Biochemist: Which surface of the target does this nanobody cover? The target is a DUF2624 domain-containing protein from Bacillaceae.

Target sequence: MSTFIKELIAKKISQLSPEELLTYSKQYGFSITNAQAKTITTYLKTHHIDPFSADNRAKMLQELARITDLNTAKKAQKLFNEIVKSHGLESLFY

Starting nanobody: EVQLVESGGRLVRTGGSLRLSCAASGFVELIIYMGWFRQAPGKEREVVAAINLEGGSTWHADFVKGRFTISRDNAKNTVYLQMNSLKPEDTAVYYCAATNGDLSRFRPDAFAYWGQGTQVTVSS

The two are predicted to dock like this:
Amino acid sequence: MSTFIKELIAKKISQLSPEELLTYSKQYGFSITNAQAKTITTYLKTHHIDPFSADNRAKMLQELARITDLNTAKKAQKLFNEIVKSHGLESLFY
Amino acid sequence: EVQLVESGGRLVRTGGSLRLSCAASGFVELIIYMGWFRQAPGKEREVVAAINLEGGSTWHADFVKGRFTISRDNAKNTVYLQMNSLKPEDTAVYYCAATNGDLSRFRPDAFAYWGQGTQVTVSS
């Protein structure tokens, strides 16, 4: 049950287009460039994505900081943690 | 990449004291929690203490309360575990661990980064 939900979320993340990422980033107050969005989405398509694994999430955030900057990665980390808490999704991490 | 290096593990007598250190280096700016785990032979790895690096709040397992204290040097990316009143049952490999997750529970699988471990041996 929870495995199915995790796989669905990971699939959606891995299939994000650069245009979708730019749209969502503006919606949530991020300022990323078109080139950065292309590089981010290429990473998401070419790597195993499991944001609920501590190891995978750490690698994703480190790569985000490399592509953009540390402040952008910190904002994304905080937003992710807030979404998990507000939707009661903590059990997906354990 | 985050690297964690523990130091300070050694042989001590029952009732003795020991301080462990864990230096974090590399991409440490995203770490929210650091903690100490231990693993005795034939047992599962268990959390000993944890510290939130944003607010400095600490957590200690019941089996070490009053004896062990986790702390952090704010000027350095170093955490400490002060161990007092040591008992033979404290004998274990002690691991430093770190995560960028905001935790309500301190299970091993919630931590992304691990040190190599430092052996603490408490003799009778």

Structural biologist: A mostly helical face. The binder's CDR1 lies over target Leu61, Leu70 and Gln77, while CDR3 reaches target Ala54, Lys85 and Tyr94. Numbering is sequential along each chain. All structures and binding outcomes here are computed, not measured.

Biochemist: The first trial is G101R, at a CDR3 glycine that grazes target Arg57. Is it positive, negative or null for affinity?

Structural biologist: Strongly negative, by prediction. No reliable bound arrangement emerges, though repulsion between the two arginines is a plausible cause.

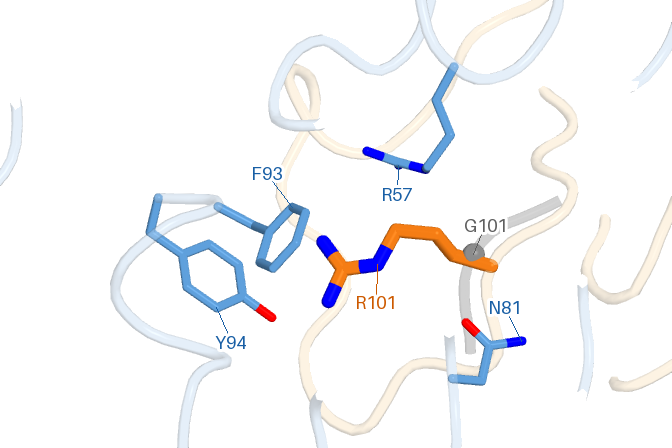
G101R near target Arg57 and Tyr94, with the old side chain gray, the new one orange and target residues blue. Here and below, any dashes link polar atoms that lie close in one sampled model; the description keeps to bonds found in a majority of the models.

Biochemist: Binder Leu103 and Ser104 brush target Tyr94, and binder Ala112 rests on target Ala54. How does L103K+S104R+A112S compare with the start?

Structural biologist: It probably underperforms by a wide margin. Its placement is uncertain, so contacts cannot explain the loss, and no single substitution can be blamed.

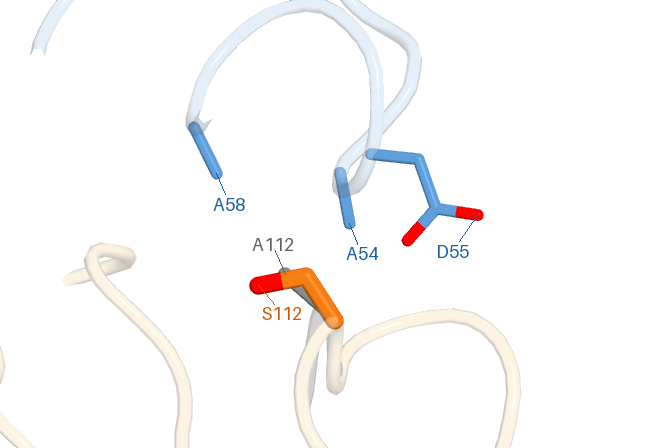
A112S with target Ala54, Asp55 and Ala58.

Biochemist: S104W changes only that serine beside target Tyr94. Is it predicted to be the better binder?

Structural biologist: No, comparable. Tryptophan reaches target Asn81, Val84, Lys85 and Glu90, but extra contact brings no evident gain. We keep the start.

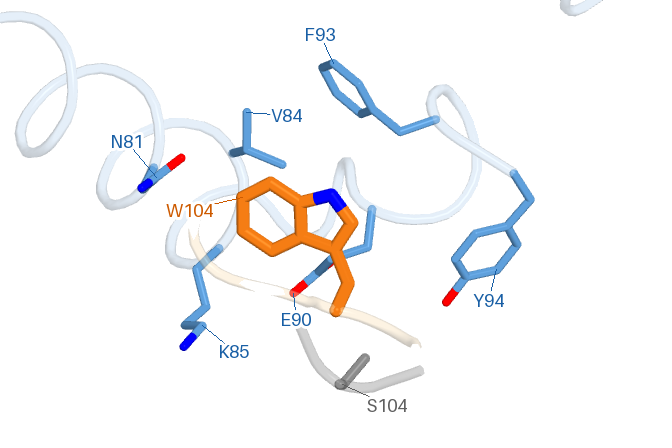
S104W with target Asn81, Val84, Lys85 and Glu90.

Biochemist: G101E puts glutamate in place of the glycine near target Arg57. Stronger or weaker?

Structural biologist: Much stronger, by prediction, and it becomes the best design so far. Glutamate forms a salt bridge with target Arg57 and lies against target Tyr94. Charge complementarity would explain why glutamate and arginine have opposite effects here.

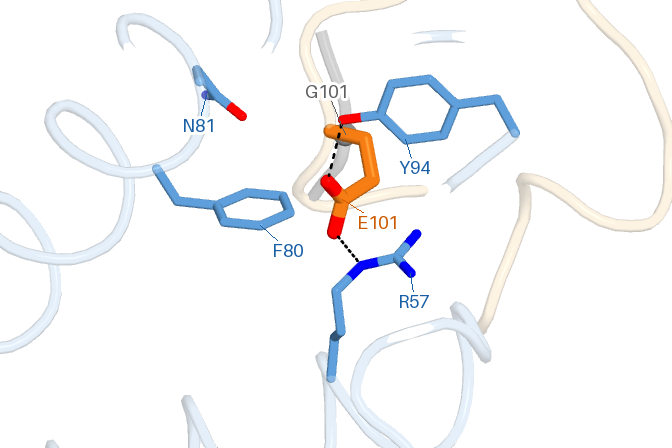
G101E with target Arg57, Phe80 and Tyr94.

Biochemist: In that design, binder Tyr113 touches target Ala58 and hydrogen-bonds to target Gln62. Does Y113Q enhance binding?

Structural biologist: No, predicted binding is essentially unaltered. Glutamine only skims target Asp55, suggesting that the ring's contacts contribute little. Tyrosine stays.

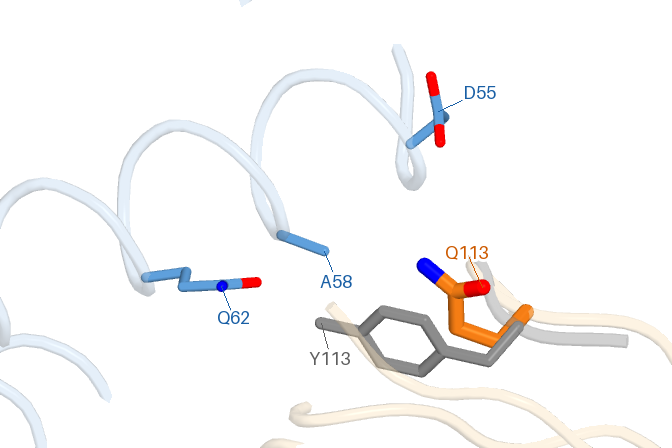
Y113Q with target Asp55, Ala58 and Gln62.

Biochemist: Binder Asp109 makes faint contact with target Ala54 and Tyr94. Would D109R be an upgrade?

Structural biologist: Yes, a predicted upgrade, and it carries forward. Arginine leans on target Tyr94 and hydrogen-bonds to the target backbone at Phe52, Ser91 and Leu92. Its reach and hydrogen-bond donors may outweigh the like charge of target Lys6 nearby.

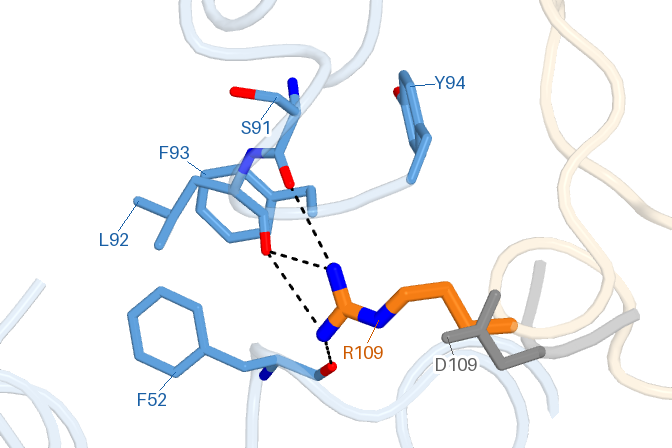
D109R with target Phe52, Ser91, Leu92 and Tyr94.

Biochemist: R109W+A110V+Y113L replaces that arginine, an alanine against target Tyr94, and the tyrosine on target Ala58. Positive, negative or null?

Structural biologist: Predicted to be strongly negative. Tryptophan and valine both touch target Tyr94, but arginine's hydrogen bonds vanish and leucine finds no stable contact. Losing those bonds may matter, although this trial cannot separate the substitutions.

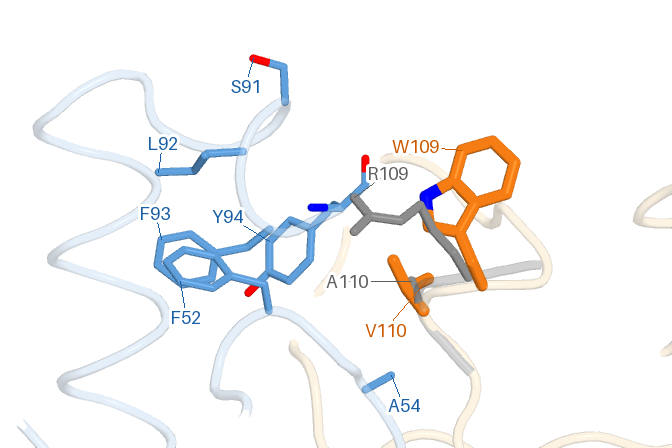
R109W+A110V with target Phe52, Ser91, Leu92 and Tyr94.

Biochemist: Binder Asn100 meets target Leu61, while binder Leu103 and Ala110 touch target Tyr94. How does N100F+L103P+A110V compare with the best design so far?

Structural biologist: It probably outperforms it, and all three carry forward. Phenylalanine settles against target Ala58, Leu61 and Gln62, with its backbone hydrogen-bonded to target Gln77. Proline and valine remain on target Tyr94. The ring may cover a nonpolar patch and proline may steady the loop, but the credit belongs to the set.

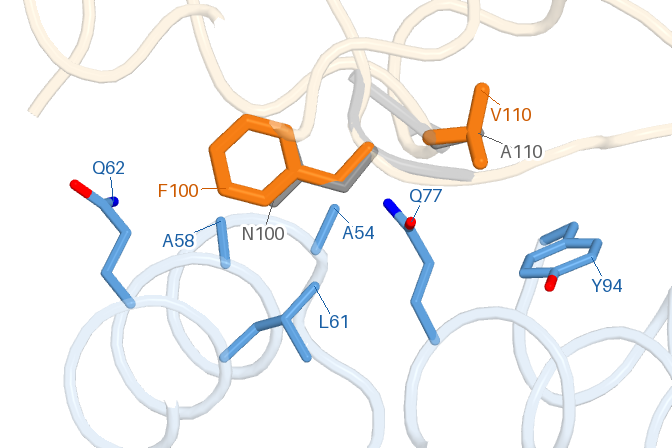
N100F+A110V with target Ala58, Leu61, Gln62, Gln77 and Tyr94.

Biochemist: Binder Asp102 touches target Asn81 and holds target Lys85 through a salt bridge and a backbone hydrogen bond. Is D102P predicted to bind better?

Structural biologist: No, far worse. Proline still meets target Asn81 but loses both links to Lys85. It has no charge to offer, and its ring may also strain the loop.

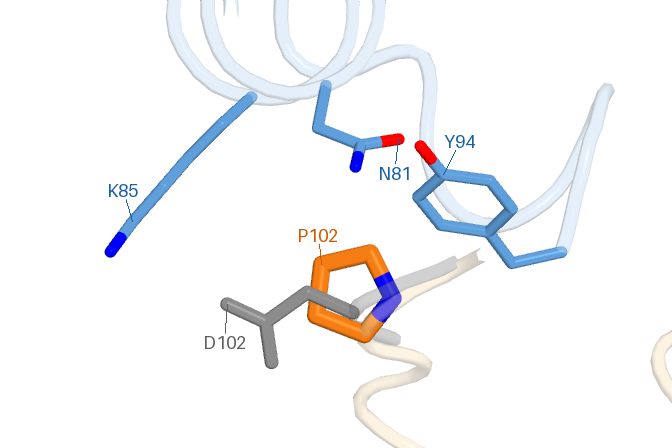
D102P with target Asn81, Lys85 and Tyr94.

Biochemist: F100W enlarges the ring lying on target Ala58, Leu61 and Gln62. Stronger or weaker?

Structural biologist: Much weaker, as computed. Tryptophan leaves target Gln62 and spreads to Arg57, Gln77 and Phe80, while binder Asp102 loses its backbone hydrogen bond to target Lys85. The extra bulk may displace the loop.

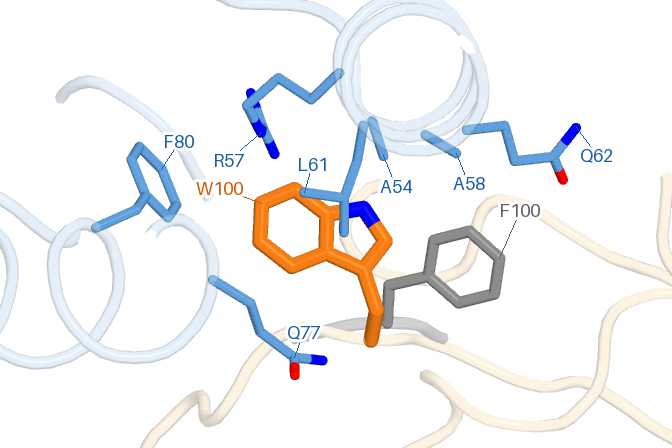
F100W with target Arg57, Leu61, Gln62 and Phe80.

Biochemist: Binder Arg109 now rests on target Tyr94, near target Lys6. Does R109Y enhance binding?

Structural biologist: No, predicted binding is diminished. Tyrosine touches target Tyr94 and hydrogen-bonds to its backbone. Arginine's earlier backbone bonds are already absent from the best design so far, so local contacts do not explain its advantage.

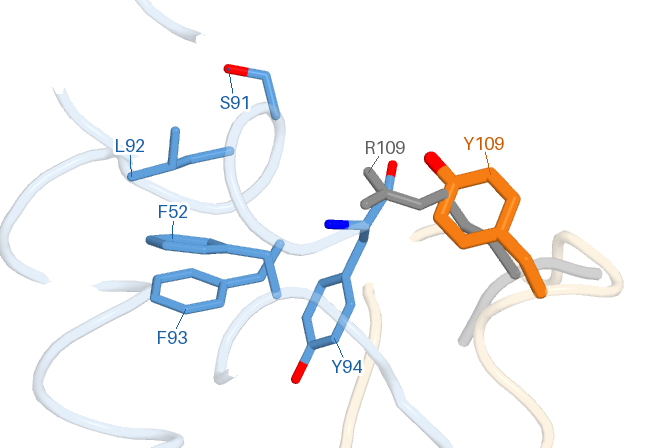
R109Y with target Phe52, Leu92 and Tyr94.

Biochemist: Suppose D102L replaces the aspartate paired with target Lys85. An upgrade?

Structural biologist: No, a predicted downgrade. Leucine contacts target Asn81, adding a backbone hydrogen bond, but the salt bridge disappears, as do binder Ser104's bonds to target Glu90. Together with the proline result, this suggests that the negative charge matters.

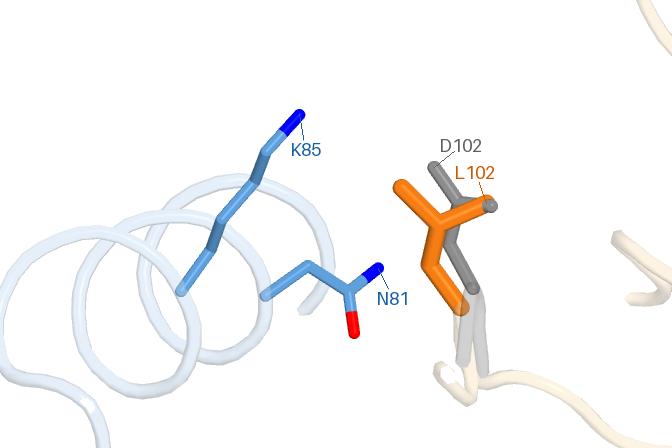
D102L with target Asn81 and Lys85.

Biochemist: Binder Glu101 pairs with target Arg57 and touches target Tyr94. How would you rate E101F for affinity?

Structural biologist: Negative, by prediction. The ring lies against target Arg57, Leu61 and Phe80, but that contact apparently cannot replace the salt bridge.

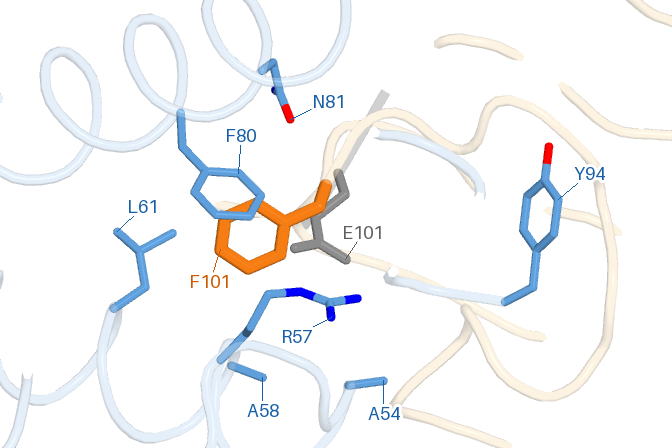
E101F with target Arg57, Leu61 and Phe80.

Biochemist: F100W+E101F+A112S changes the ring on target Leu61, that same glutamate, and an alanine skimming target Ala54, Asp55 and Ala58. How does it compare?

Structural biologist: It probably falls far short of the best design so far. Both new rings reach target Phe80, and serine hydrogen-bonds to the backbone of target Ala54, but the bridge to target Arg57 is gone. Each aromatic substitution is unfavorable alone, so serine need not be responsible.

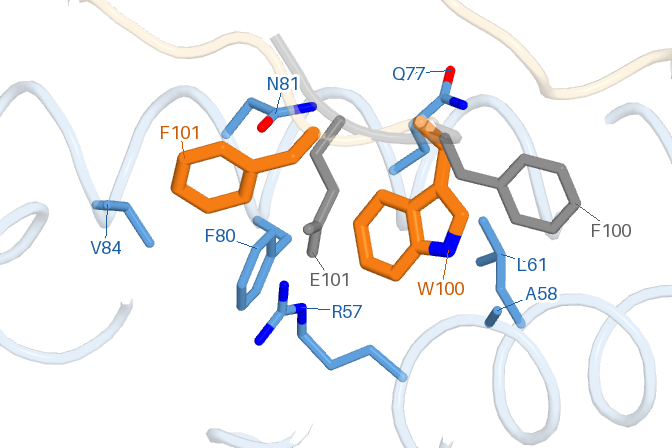
F100W+E101F with target Arg57, Leu61, Phe80 and Val84.

Biochemist: A112D changes just that alanine beside target Ala54, Asp55 and Ala58. Is it predicted to be the better binder?

Structural biologist: No, far worse. Aspartate contacts both target alanines and hydrogen-bonds to the backbone of target Asp55, but this brings two negative charges together. Repulsion probably outweighs the new bond.

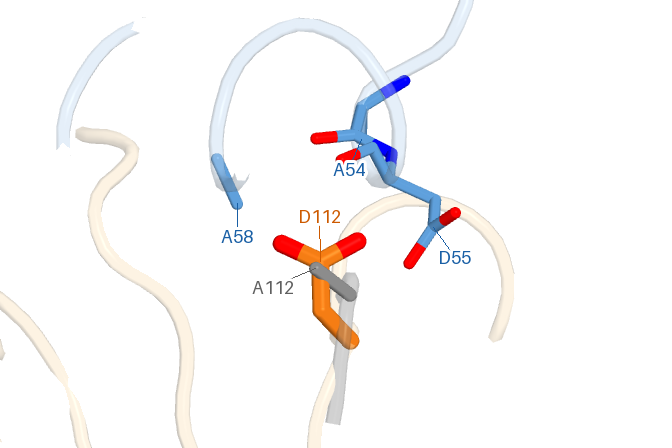
A112D with target Ala54, Asp55 and Ala58.

Biochemist: In CDR1, Leu30 nestles among target Leu61, Gln62, Leu70 and Lys74, its backbone bonded to target Gln77. Is L30T stronger or weaker?

Structural biologist: Predicted to be much weaker. There is no trustworthy placement to inspect, but a shorter, more polar side chain plausibly covers this hydrophobic patch poorly.

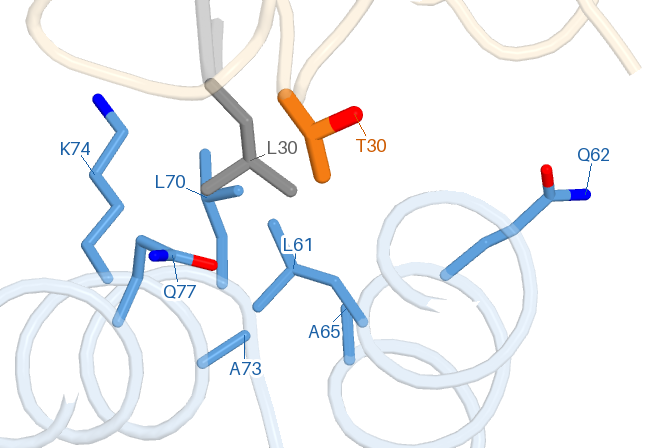
L30T with target Leu61, Leu70, Lys74 and Gln77.

Biochemist: The binder's Glu29 touches target Leu70, its Ser104 hydrogen-bonds to target Glu90, and its Val110 meets target Tyr94. Does E29L+S104E+V110I enhance binding?

Structural biologist: No, binding is expected to diminish. Leucine and isoleucine keep the existing contacts, while the new glutamate loses serine's hydrogen bonds and sits near the like charge of target Glu90. That is a likely cause, though no trial isolates it.

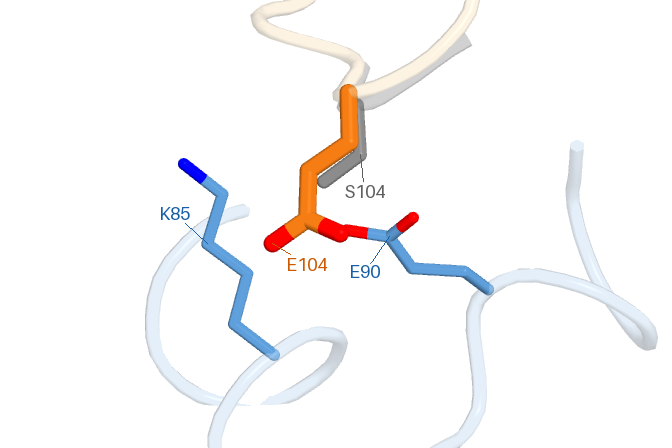
S104E with target Lys85 and Glu90.

Biochemist: L30W+P103W+V110F replaces the leucine on target Leu61 and Leu70, plus two residues against target Tyr94. Would that be an upgrade?

Structural biologist: No, a large predicted downgrade. Binder Trp30 stays on the leucine patch, Trp103 spreads across target residues including Phe80, Val84 and Phe93, and binder Phe110 meets target Phe93 and Tyr94. However, binder Phe27, Glu29 and Ile32 lose contacts. The combined bulk may unseat CDR1.

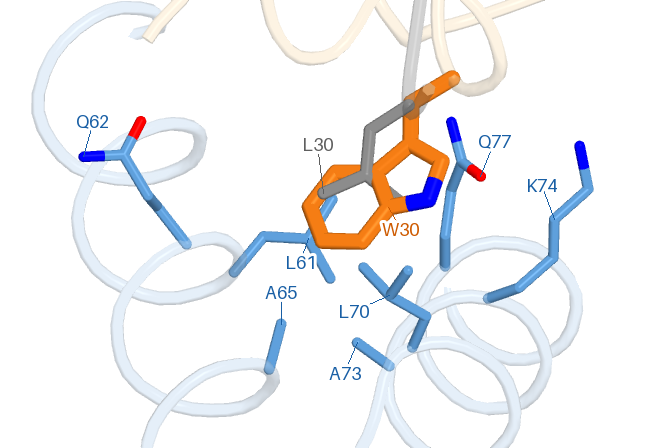
L30W with target Leu61, Ala65, Leu70 and Ala73.

Biochemist: Which design is best overall?

Structural biologist: The one carrying N100F+G101E+L103P+D109R+A110V, predicted to bind far better than the start, with a confidently modelled interface.

Its sequence: EVQLVESGGRLVRTGGSLRLSCAASGFVELIIYMGWFRQAPGKEREVVAAINLEGGSTWHADFVKGRFTISRDNAKNTVYLQMNSLKPEDTAVYYCAATFEDPSRFRPRVFAYWGQGTQVTVSS

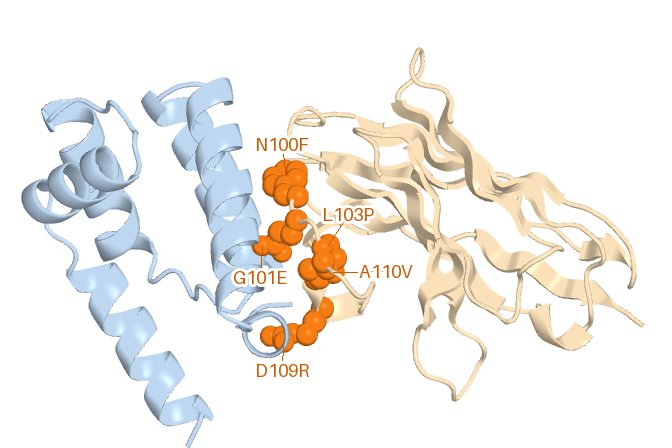
The whole final complex, with the target pale blue, the binder pale orange and side chains that differ from the start as orange spheres.

Biochemist: What does this target want from a binder?

Structural biologist: The predictions favor acidic side chains at binder positions 101 and 102, facing target Arg57 and Lys85. They favor hydrophobic residues of fitting size around target Leu61: leucine at binder position 30, and phenylalanine over tryptophan at 100. Beside target Tyr94, they prefer arginine at binder position 109 and accommodate proline at 103 and valine at 110, whose separate contributions are unknown. Binder positions 104 and 113 each tolerate a quite different side chain.

They disfavor like charges facing target Arg57, Asp55 and possibly Glu90, as well as losing either salt bridge or putting threonine at binder position 30. Larger aromatic rings often touch more of this target without improving predicted binding.